Binding a site made mostly of loops means pairing exposed backbone groups and accommodating a mix of rings and charges, all in competition with water. That was the problem posed to an antibody Fv by this target, a bacterial AraC-like ligand binding domain-containing protein.

Target sequence: MNKIDFKTFEREALASGHDEALERRWEPNSQQGTHSHPFDAEAVVVQGEMWLTCKGTTRHLLPGDTFTLERGELHEERYGPVGATYWVARRNAVKREQGASTPDEKSVL

Starting Fv: VH: QVQLQQSGPRLVRPSQTLSLTCAISGDSVTNSDDFWSWIRQSPSRGLEWLGRTAYAGTPYNEYAVSVKSRITVNPDTSRNQFTLQLNSVTPEDTALYYCARFASDDGPNIFDYWGQGTLVTVSS VL: QSALTQPASVSGSPGQSITISCTGTSSDIGRYNNVTWYQQHPDKAPKVLLYYVNKRPSGVSSRFSGSKSGNTASLTISGLQAEDQADYHCSSGASGGQYVFGGGTKLTVL

Modelled complex:
Amino acid sequence: MNKIDFKTFEREALASGHDEALERRWEPNSQQGTHSHPFDAEAVVVQGEMWLTCKGTTRHLLPGDTFTLERGELHEERYGPVGATYWVARRNAVKREQGASTPDEKSVL
Amino acid sequence: QVQLQQSGPRLVRPSQTLSLTCAISGDSVTNSDDFWSWIRQSPSRGLEWLGRTAYAGTPYNEYAVSVKSRITVNPDTSRNQFTLQLNSVTPEDTALYYCARFASDDGPNIFDYWGQGTLVTVSS
Amino acid sequence: QSALTQPASVSGSPGQSITISCTGTSSDIGRYNNVTWYQQHPDKAPKVLLYYVNKRPSGVSSRFSGSKSGNTASLTISGLQAEDQADYHCSSGASGGQYVFGGGTKLTVL
């Protein structure tokens, strides 16, 4: 699992119907207050550590741990003393139906 | 810089539908990082969140429990705007109506840009 | 019938400090860390003053500070100035994908 590179993660995410995959890097000791987003997220921590609070419960997440957030779900997060990196697959995230003429072939550029 | 411009009738009869439009410039209603929201304000209730929409391939909507049975908020991707429809209005729906952007992705989760406001009177 | 309770009005003299309370429940302020304070001058839309309980946007004076304890959030304004005379609104996320506001507080600077 945690030996998969990002490109493999991205390929599998897109094949399973997610709209995009991203690598997110967070600075040491950073934190985000309670927030939500209009997309669904499925993620795996790949480096460092984080604490995710959702539905009144805080999970301590280490490399290899996964988390899922539905659209509109309120959550907050805090990152450890070396920060954290996670890979996230998003559903209902990016698609501009007007003007879109080609598939997103690599998010190049 | 984002600007929100409201339009719609200022007088609505009881039992009819209140319809307002919010035109967006400097951003896109299809920006999946944000919610597009309606808030109203009255002397007796203060500010009241009514609902919001986001576009992510299909509209995603959340509505305040108090109006959920009567409200629809829709994006209009062709005109870069979003609308409010509030059915079966009564004089208690008289208020100053605002549209606003709710910054959501990695942002501070605040209503950061507001329209100019539309005072809607529901005549009894 | 606001979901969050604020005093209807507060007053203070220039140079004083005042605190405006915002009380909710364990389903909103007590659960989430996204209390936001808005300042509203007459005939204008609300403007963000503090977010995430105590963070100030760029351009907002350090005289404004925020805190919360349990189900109650507080906005403190130190060194009151005439320009602070306005309405102040708190908000919070709430269970079930809801967003709620307080009833508003009118601050008068005497």

All structures and binding effects here were computed, and none was measured. HC and LC mark the antibody's heavy and light chains, and residues without either label belong to the target. Numbering runs sequentially along each chain. Each mutant was built on, and compared with, the incumbent, meaning the best design so far.

The first mutant changed LC asparagine 34 to glycine in CDR-L1, and predicted affinity fell. The asparagine had rested against target Thr34. The mutant could not be placed reliably on the target, so the cause of the drop remained unclear.

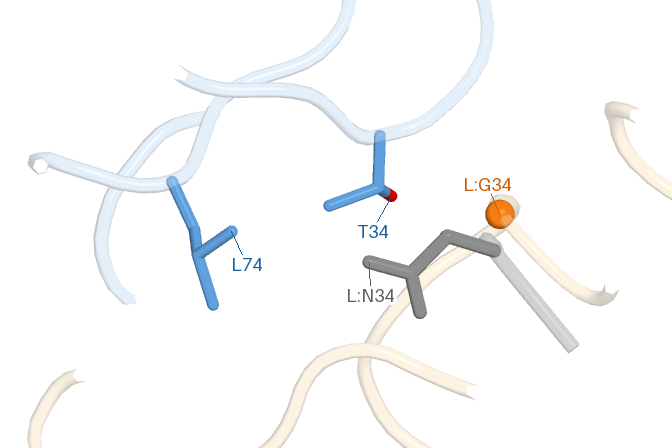
LC asparagine 34 to glycine beside Thr34 and Leu74, with the old side chain gray, the new residue orange and target residues blue. Throughout, dashed lines are the polar contacts of just the one model drawn; the description keeps to bonds found in a majority of the models.

Changing HC aspartate 105 to serine in CDR-H3 raised predicted affinity, giving a new incumbent. The aspartate had formed a salt bridge with Arg90, whereas the serine lay against His37 and Phe39. A small neutral residue may have suited those rings better, since a carboxylate is costly to strip of water.

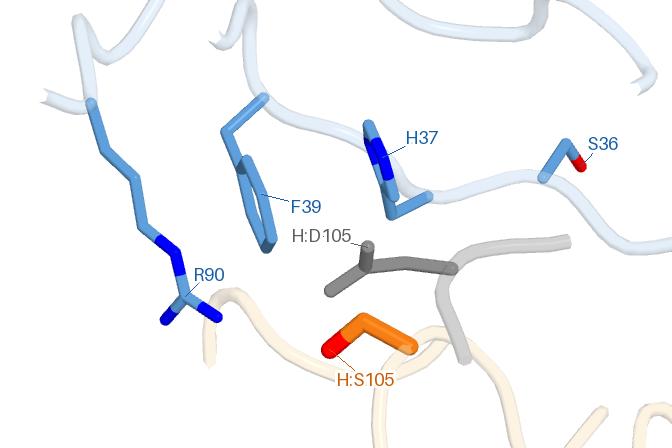
HC aspartate 105 to serine, with target Ser36, His37, Phe39 and Arg90.

The next mutant combined HC alanine 103 to serine, HC aspartate 106 to tyrosine and LC glycine 93 to proline. Predicted affinity rose, and all three were kept. In CDR-H3, HC Tyr106 traded a salt bridge with Arg24 for contact with Ser107, while HC position 103 had no consistent partner before or after. In CDR-L3, LC Pro93 reached Leu74, where glycine had made no lasting contact. HC Asn109 also gained a hydrogen bond to Ser36. Added packing or a stiffer loop could have helped, but the substitutions shared the credit.

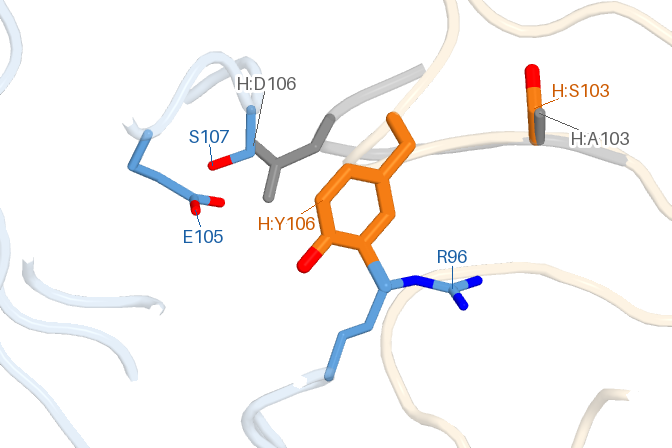
HC aspartate 106 to tyrosine and HC alanine 103 to serine near target Arg96, Glu105 and Ser107, with the old binder overlaid on the new pose.

With HC tyrosine 60 to glutamate in CDR-H2, predicted affinity fell sharply. The tyrosine had covered Arg71 and Gly72 and hydrogen-bonded to the Arg71 backbone, and the mutant gave no dependable pose. An opposite charge near that arginine was apparently no replacement for a ring and its hydroxyl.

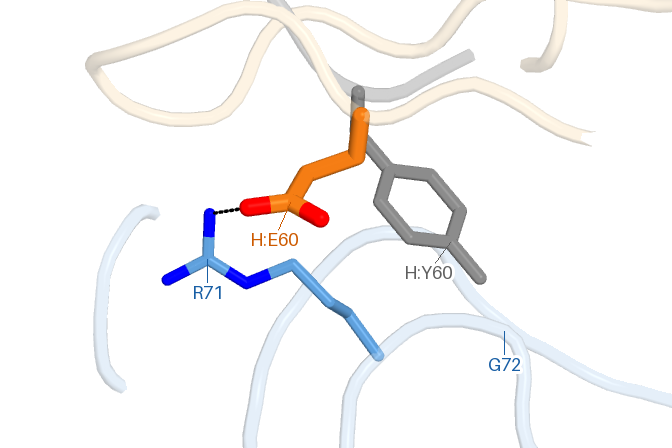
HC tyrosine 60 to glutamate, with target Arg71 and Gly72.

LC asparagine 34 to glycine was then tried on the current incumbent. Predicted affinity rose, and the substitution was carried forward. The asparagine had packed against Thr34 and hydrogen-bonded to its backbone. Glycine only grazed Thr34, but LC Pro93 now packed there. That proline was absent from the first mutant, which may explain why one substitution gave opposite outcomes.

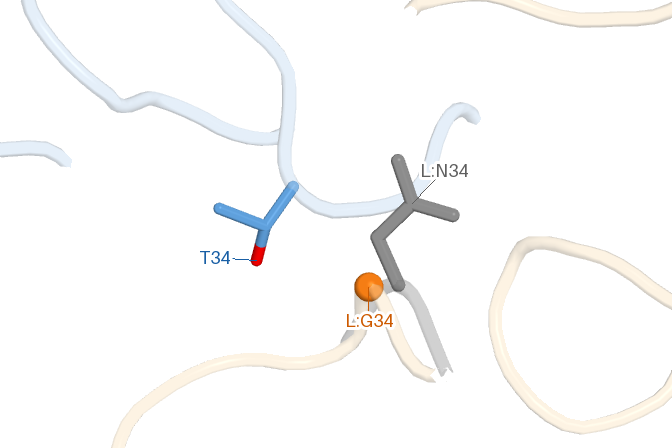
LC asparagine 34 to glycine, with target Thr34.

Pairing HC aspartate 34 to arginine with HC serine 105 to alanine left predicted affinity essentially level, so the incumbent stayed. In CDR-H1, HC position 34 merely brushed Pro38 with either charge. HC Ser105 by now had no persistent contact, and alanine gained one with Phe39, but LC Tyr52 lost a hydrogen bond to His35. These effects may have cancelled.

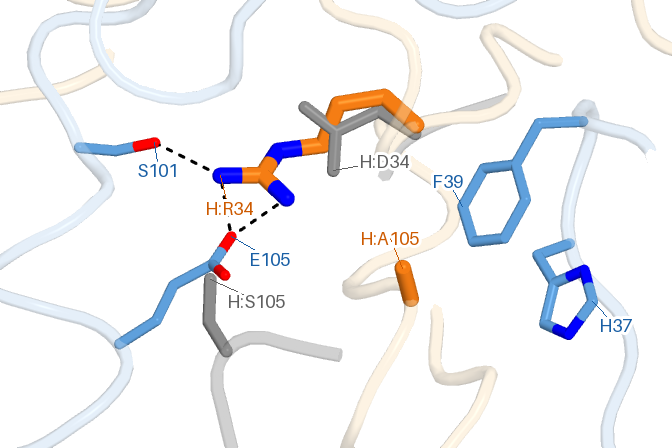
HC serine 105 to alanine and HC aspartate 34 to arginine near target His37, Phe39, Ser101 and Glu105, with the old binder overlaid.

After LC tyrosine 32 to glutamine in CDR-L1, predicted affinity fell. Ring packing against Thr34 and Leu74 gave way to a hydrogen bond with Thr34, and the antibody shifted. New contacts appeared, including a salt bridge from HC Asp33 to Arg24, but they seemingly did not repay the loss of the ring and of hydrogen bonds to His35 and the Ser36 backbone.

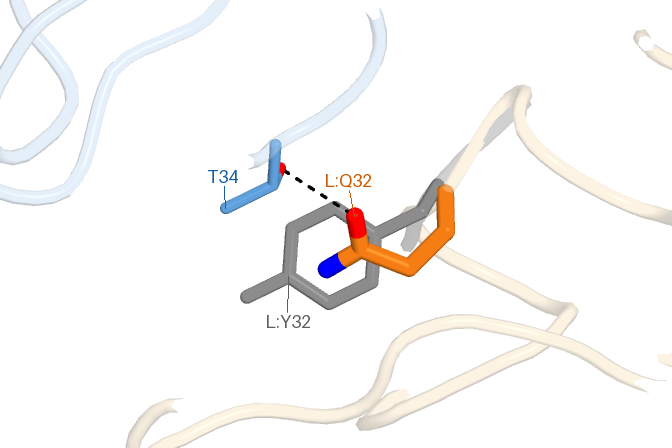
LC tyrosine 32 to glutamine beside target Thr34, with the old binder overlaid.

Two CDR-H1 substitutions came together, HC asparagine 31 to lysine and HC phenylalanine 35 to tyrosine. Predicted affinity rose, and this mutant became the incumbent. HC Lys31 formed a salt bridge with Glu97 from a previously idle position. HC Tyr35 kept the ring contacts with His37 and Pro38 while adding hydrogen bonds to Ser36 and the His37 backbone. HC Asp33 also engaged Phe39 and the Val94 backbone, although LC Tyr52 lost its bond to His35. Either substitution, or both, could have driven the gain.

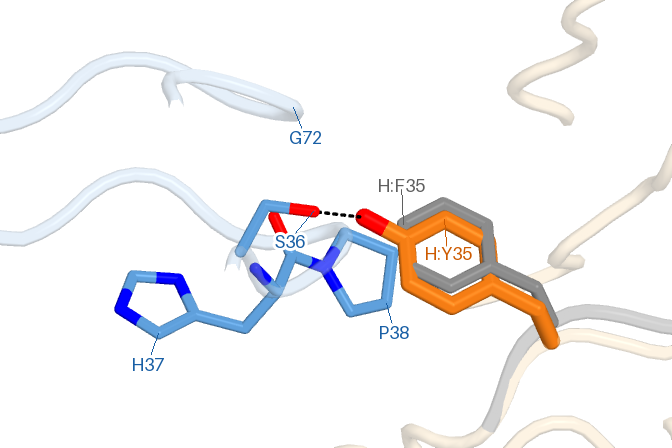
HC phenylalanine 35 to tyrosine, with target Ser36, His37, Pro38 and Gly72.

Taking HC tyrosine 35 to glutamate made predicted affinity fall steeply. The glutamate held none of the tyrosine's contacts, the pose moved, and links to Glu97, Val94 and Arg71 broke elsewhere. This suggested that the ring against His37 and Pro38 helped position the wider interface.

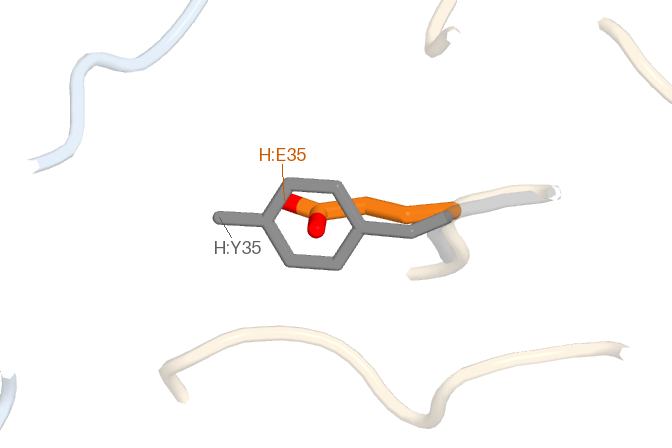
HC tyrosine 35 to glutamate, with the old binder overlaid on the new pose.

HC tyrosine 60 to aspartate was combined with LC tyrosine 52 to arginine, and predicted affinity fell far below the incumbent's. No trustworthy pose emerged. The HC ring had lain against Pro38, Arg71 and Gly72, and the LC ring, in CDR-L2, against Gln32 and Gly33. The result echoed the earlier glutamate at HC position 60, but left the arginine's share unknown.

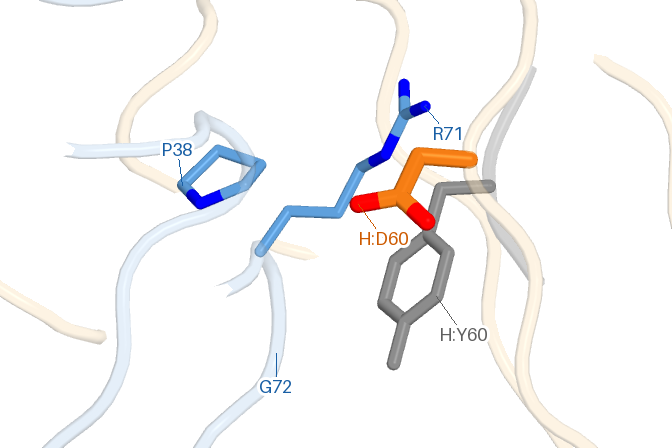
HC tyrosine 60 to aspartate, with target Pro38, Arg71 and Gly72.

For HC glycine 57 to isoleucine plus HC asparagine 109 to glutamine, predicted affinity fell a long way. In CDR-H2, isoleucine packed against Asn92, which glycine had only skimmed. In CDR-H3, glutamine still met His35 but lost the hydrogen bond to the Ser36 backbone. Elsewhere, the Glu97 salt bridge disappeared as one formed with Arg96. The longer amide may have overshot its partner, or isoleucine may have strained its loop.

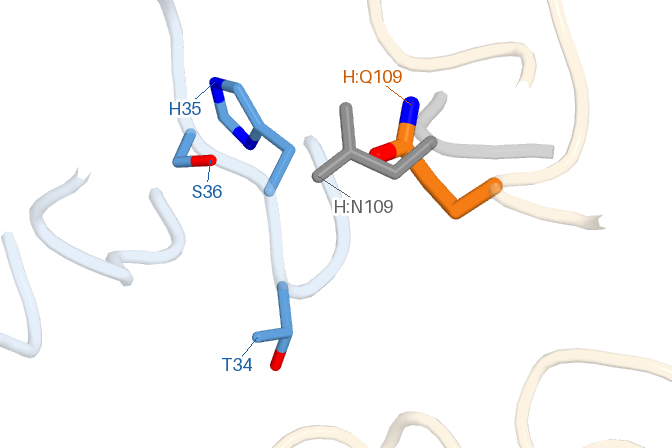
HC asparagine 109 to glutamine, with target Thr34, His35 and Ser36.

Another mutant carried HC tyrosine 106 to aspartate, LC tyrosine 52 to alanine and LC lysine 55 to phenylalanine. Its predicted affinity fell heavily. HC Asp106 recovered the Arg24 salt bridge and LC Phe55 settled against Gln31, but LC Ala52 scarcely reached Gly33, and the contact between HC Tyr106 and Pro103 was gone. The pose shifted, costing CDR-H1 contacts too. Losing two tyrosines plausibly outweighed the gains.

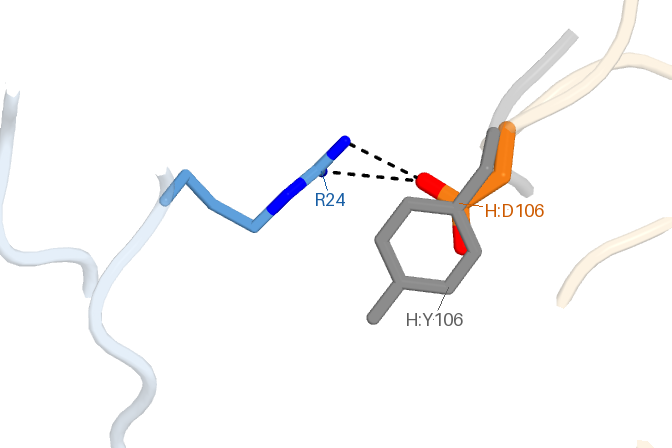
HC tyrosine 106 to aspartate beside target Arg24, with the old binder overlaid.

HC asparagine 109 to phenylalanine, together with LC asparagine 33 to glycine, brought a large fall in predicted affinity. The asparagines had supplied hydrogen bonds to Ser36, Thr34 and Glu76. The mutant adopted a different pose, with HC Phe109 against Gly48, Leu62, Pro63 and Val82, and LC Gly33 just reaching Asp65. Those hydrophobic contacts apparently did not compensate for the lost polar network.

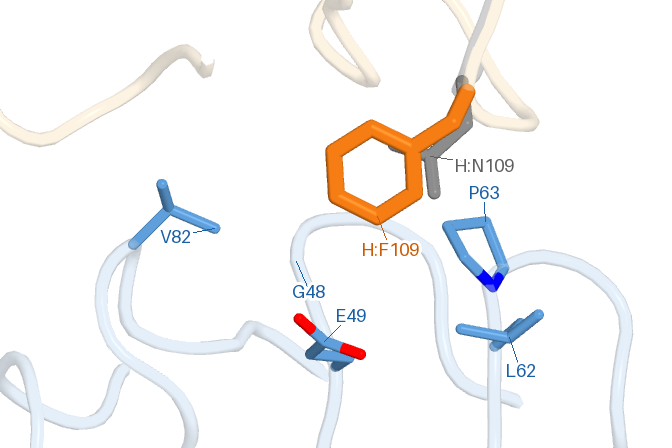
HC asparagine 109 to phenylalanine near target Gly48, Leu62, Pro63 and Val82, with the old binder overlaid.

On changing HC alanine 54 to glutamine in CDR-H2, predicted affinity fell sharply. The alanine's methyl had sat against Pro38. There was probably no room for glutamine, though the mutant's pose was too uncertain to show it.

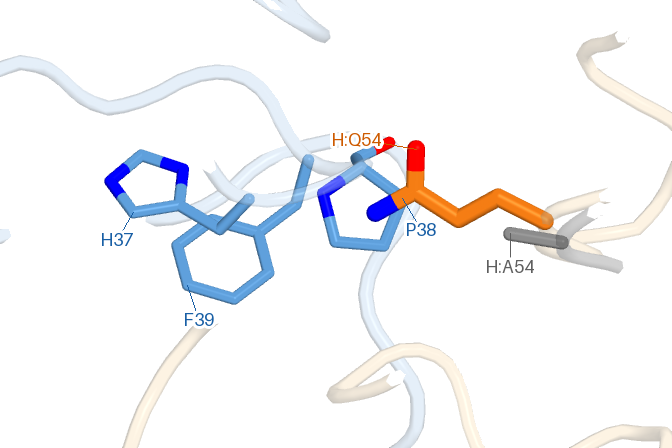
HC alanine 54 to glutamine, laid onto the incumbent's pose, with target His37, Pro38 and Phe39.

The best design overall was therefore the mutant that introduced HC Lys31 and HC Tyr35, which also carried HC Ser103, HC Ser105, HC Tyr106, LC Gly34 and LC Pro93. Its predicted affinity stood far above that of the start, and its interface was modelled with confidence.

Final Fv: VH: QVQLQQSGPRLVRPSQTLSLTCAISGDSVTKSDDYWSWIRQSPSRGLEWLGRTAYAGTPYNEYAVSVKSRITVNPDTSRNQFTLQLNSVTPEDTALYYCARFSSSYGPNIFDYWGQGTLVTVSS VL: QSALTQPASVSGSPGQSITISCTGTSSDIGRYNGVTWYQQHPDKAPKVLLYYVNKRPSGVSSRFSGSKSGNTASLTISGLQAEDQADYHCSSPASGGQYVFGGGTKLTVL

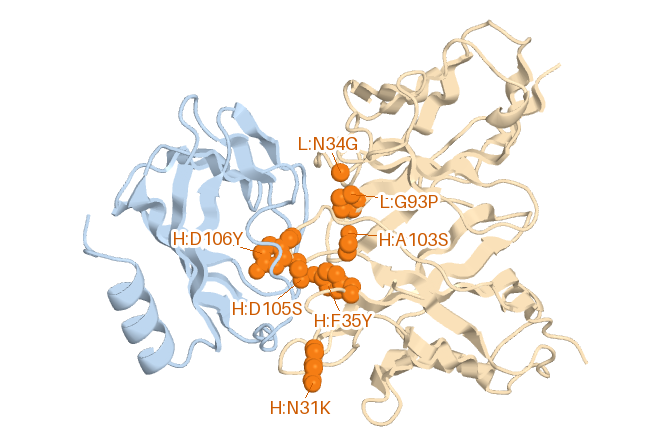
The final complex, with the target pale blue, the antibody pale orange and side chains that differ from the start as orange spheres.

Overall, the predictions favored tyrosines against the target's loops: HC Tyr35 on His37 and Pro38, HC Tyr60 on Arg71 and Gly72, and LC Tyr32 on Thr34 and Leu74. They preferred small neutral residues at HC positions 54 and 105, and glycine at LC position 34 only after the CDR-H3 and CDR-L3 changes. On the less direct evidence of combined substitutions, they also favored hydrogen bonds from HC Asn109 and LC Asn33, packing by LC Tyr52, LC Pro93 and HC Tyr106, and HC Lys31 opposite Glu97. They disfavored acids at HC positions 35 and 60, added bulk at HC position 54, and giving up ring packing for a new hydrogen bond or salt bridge.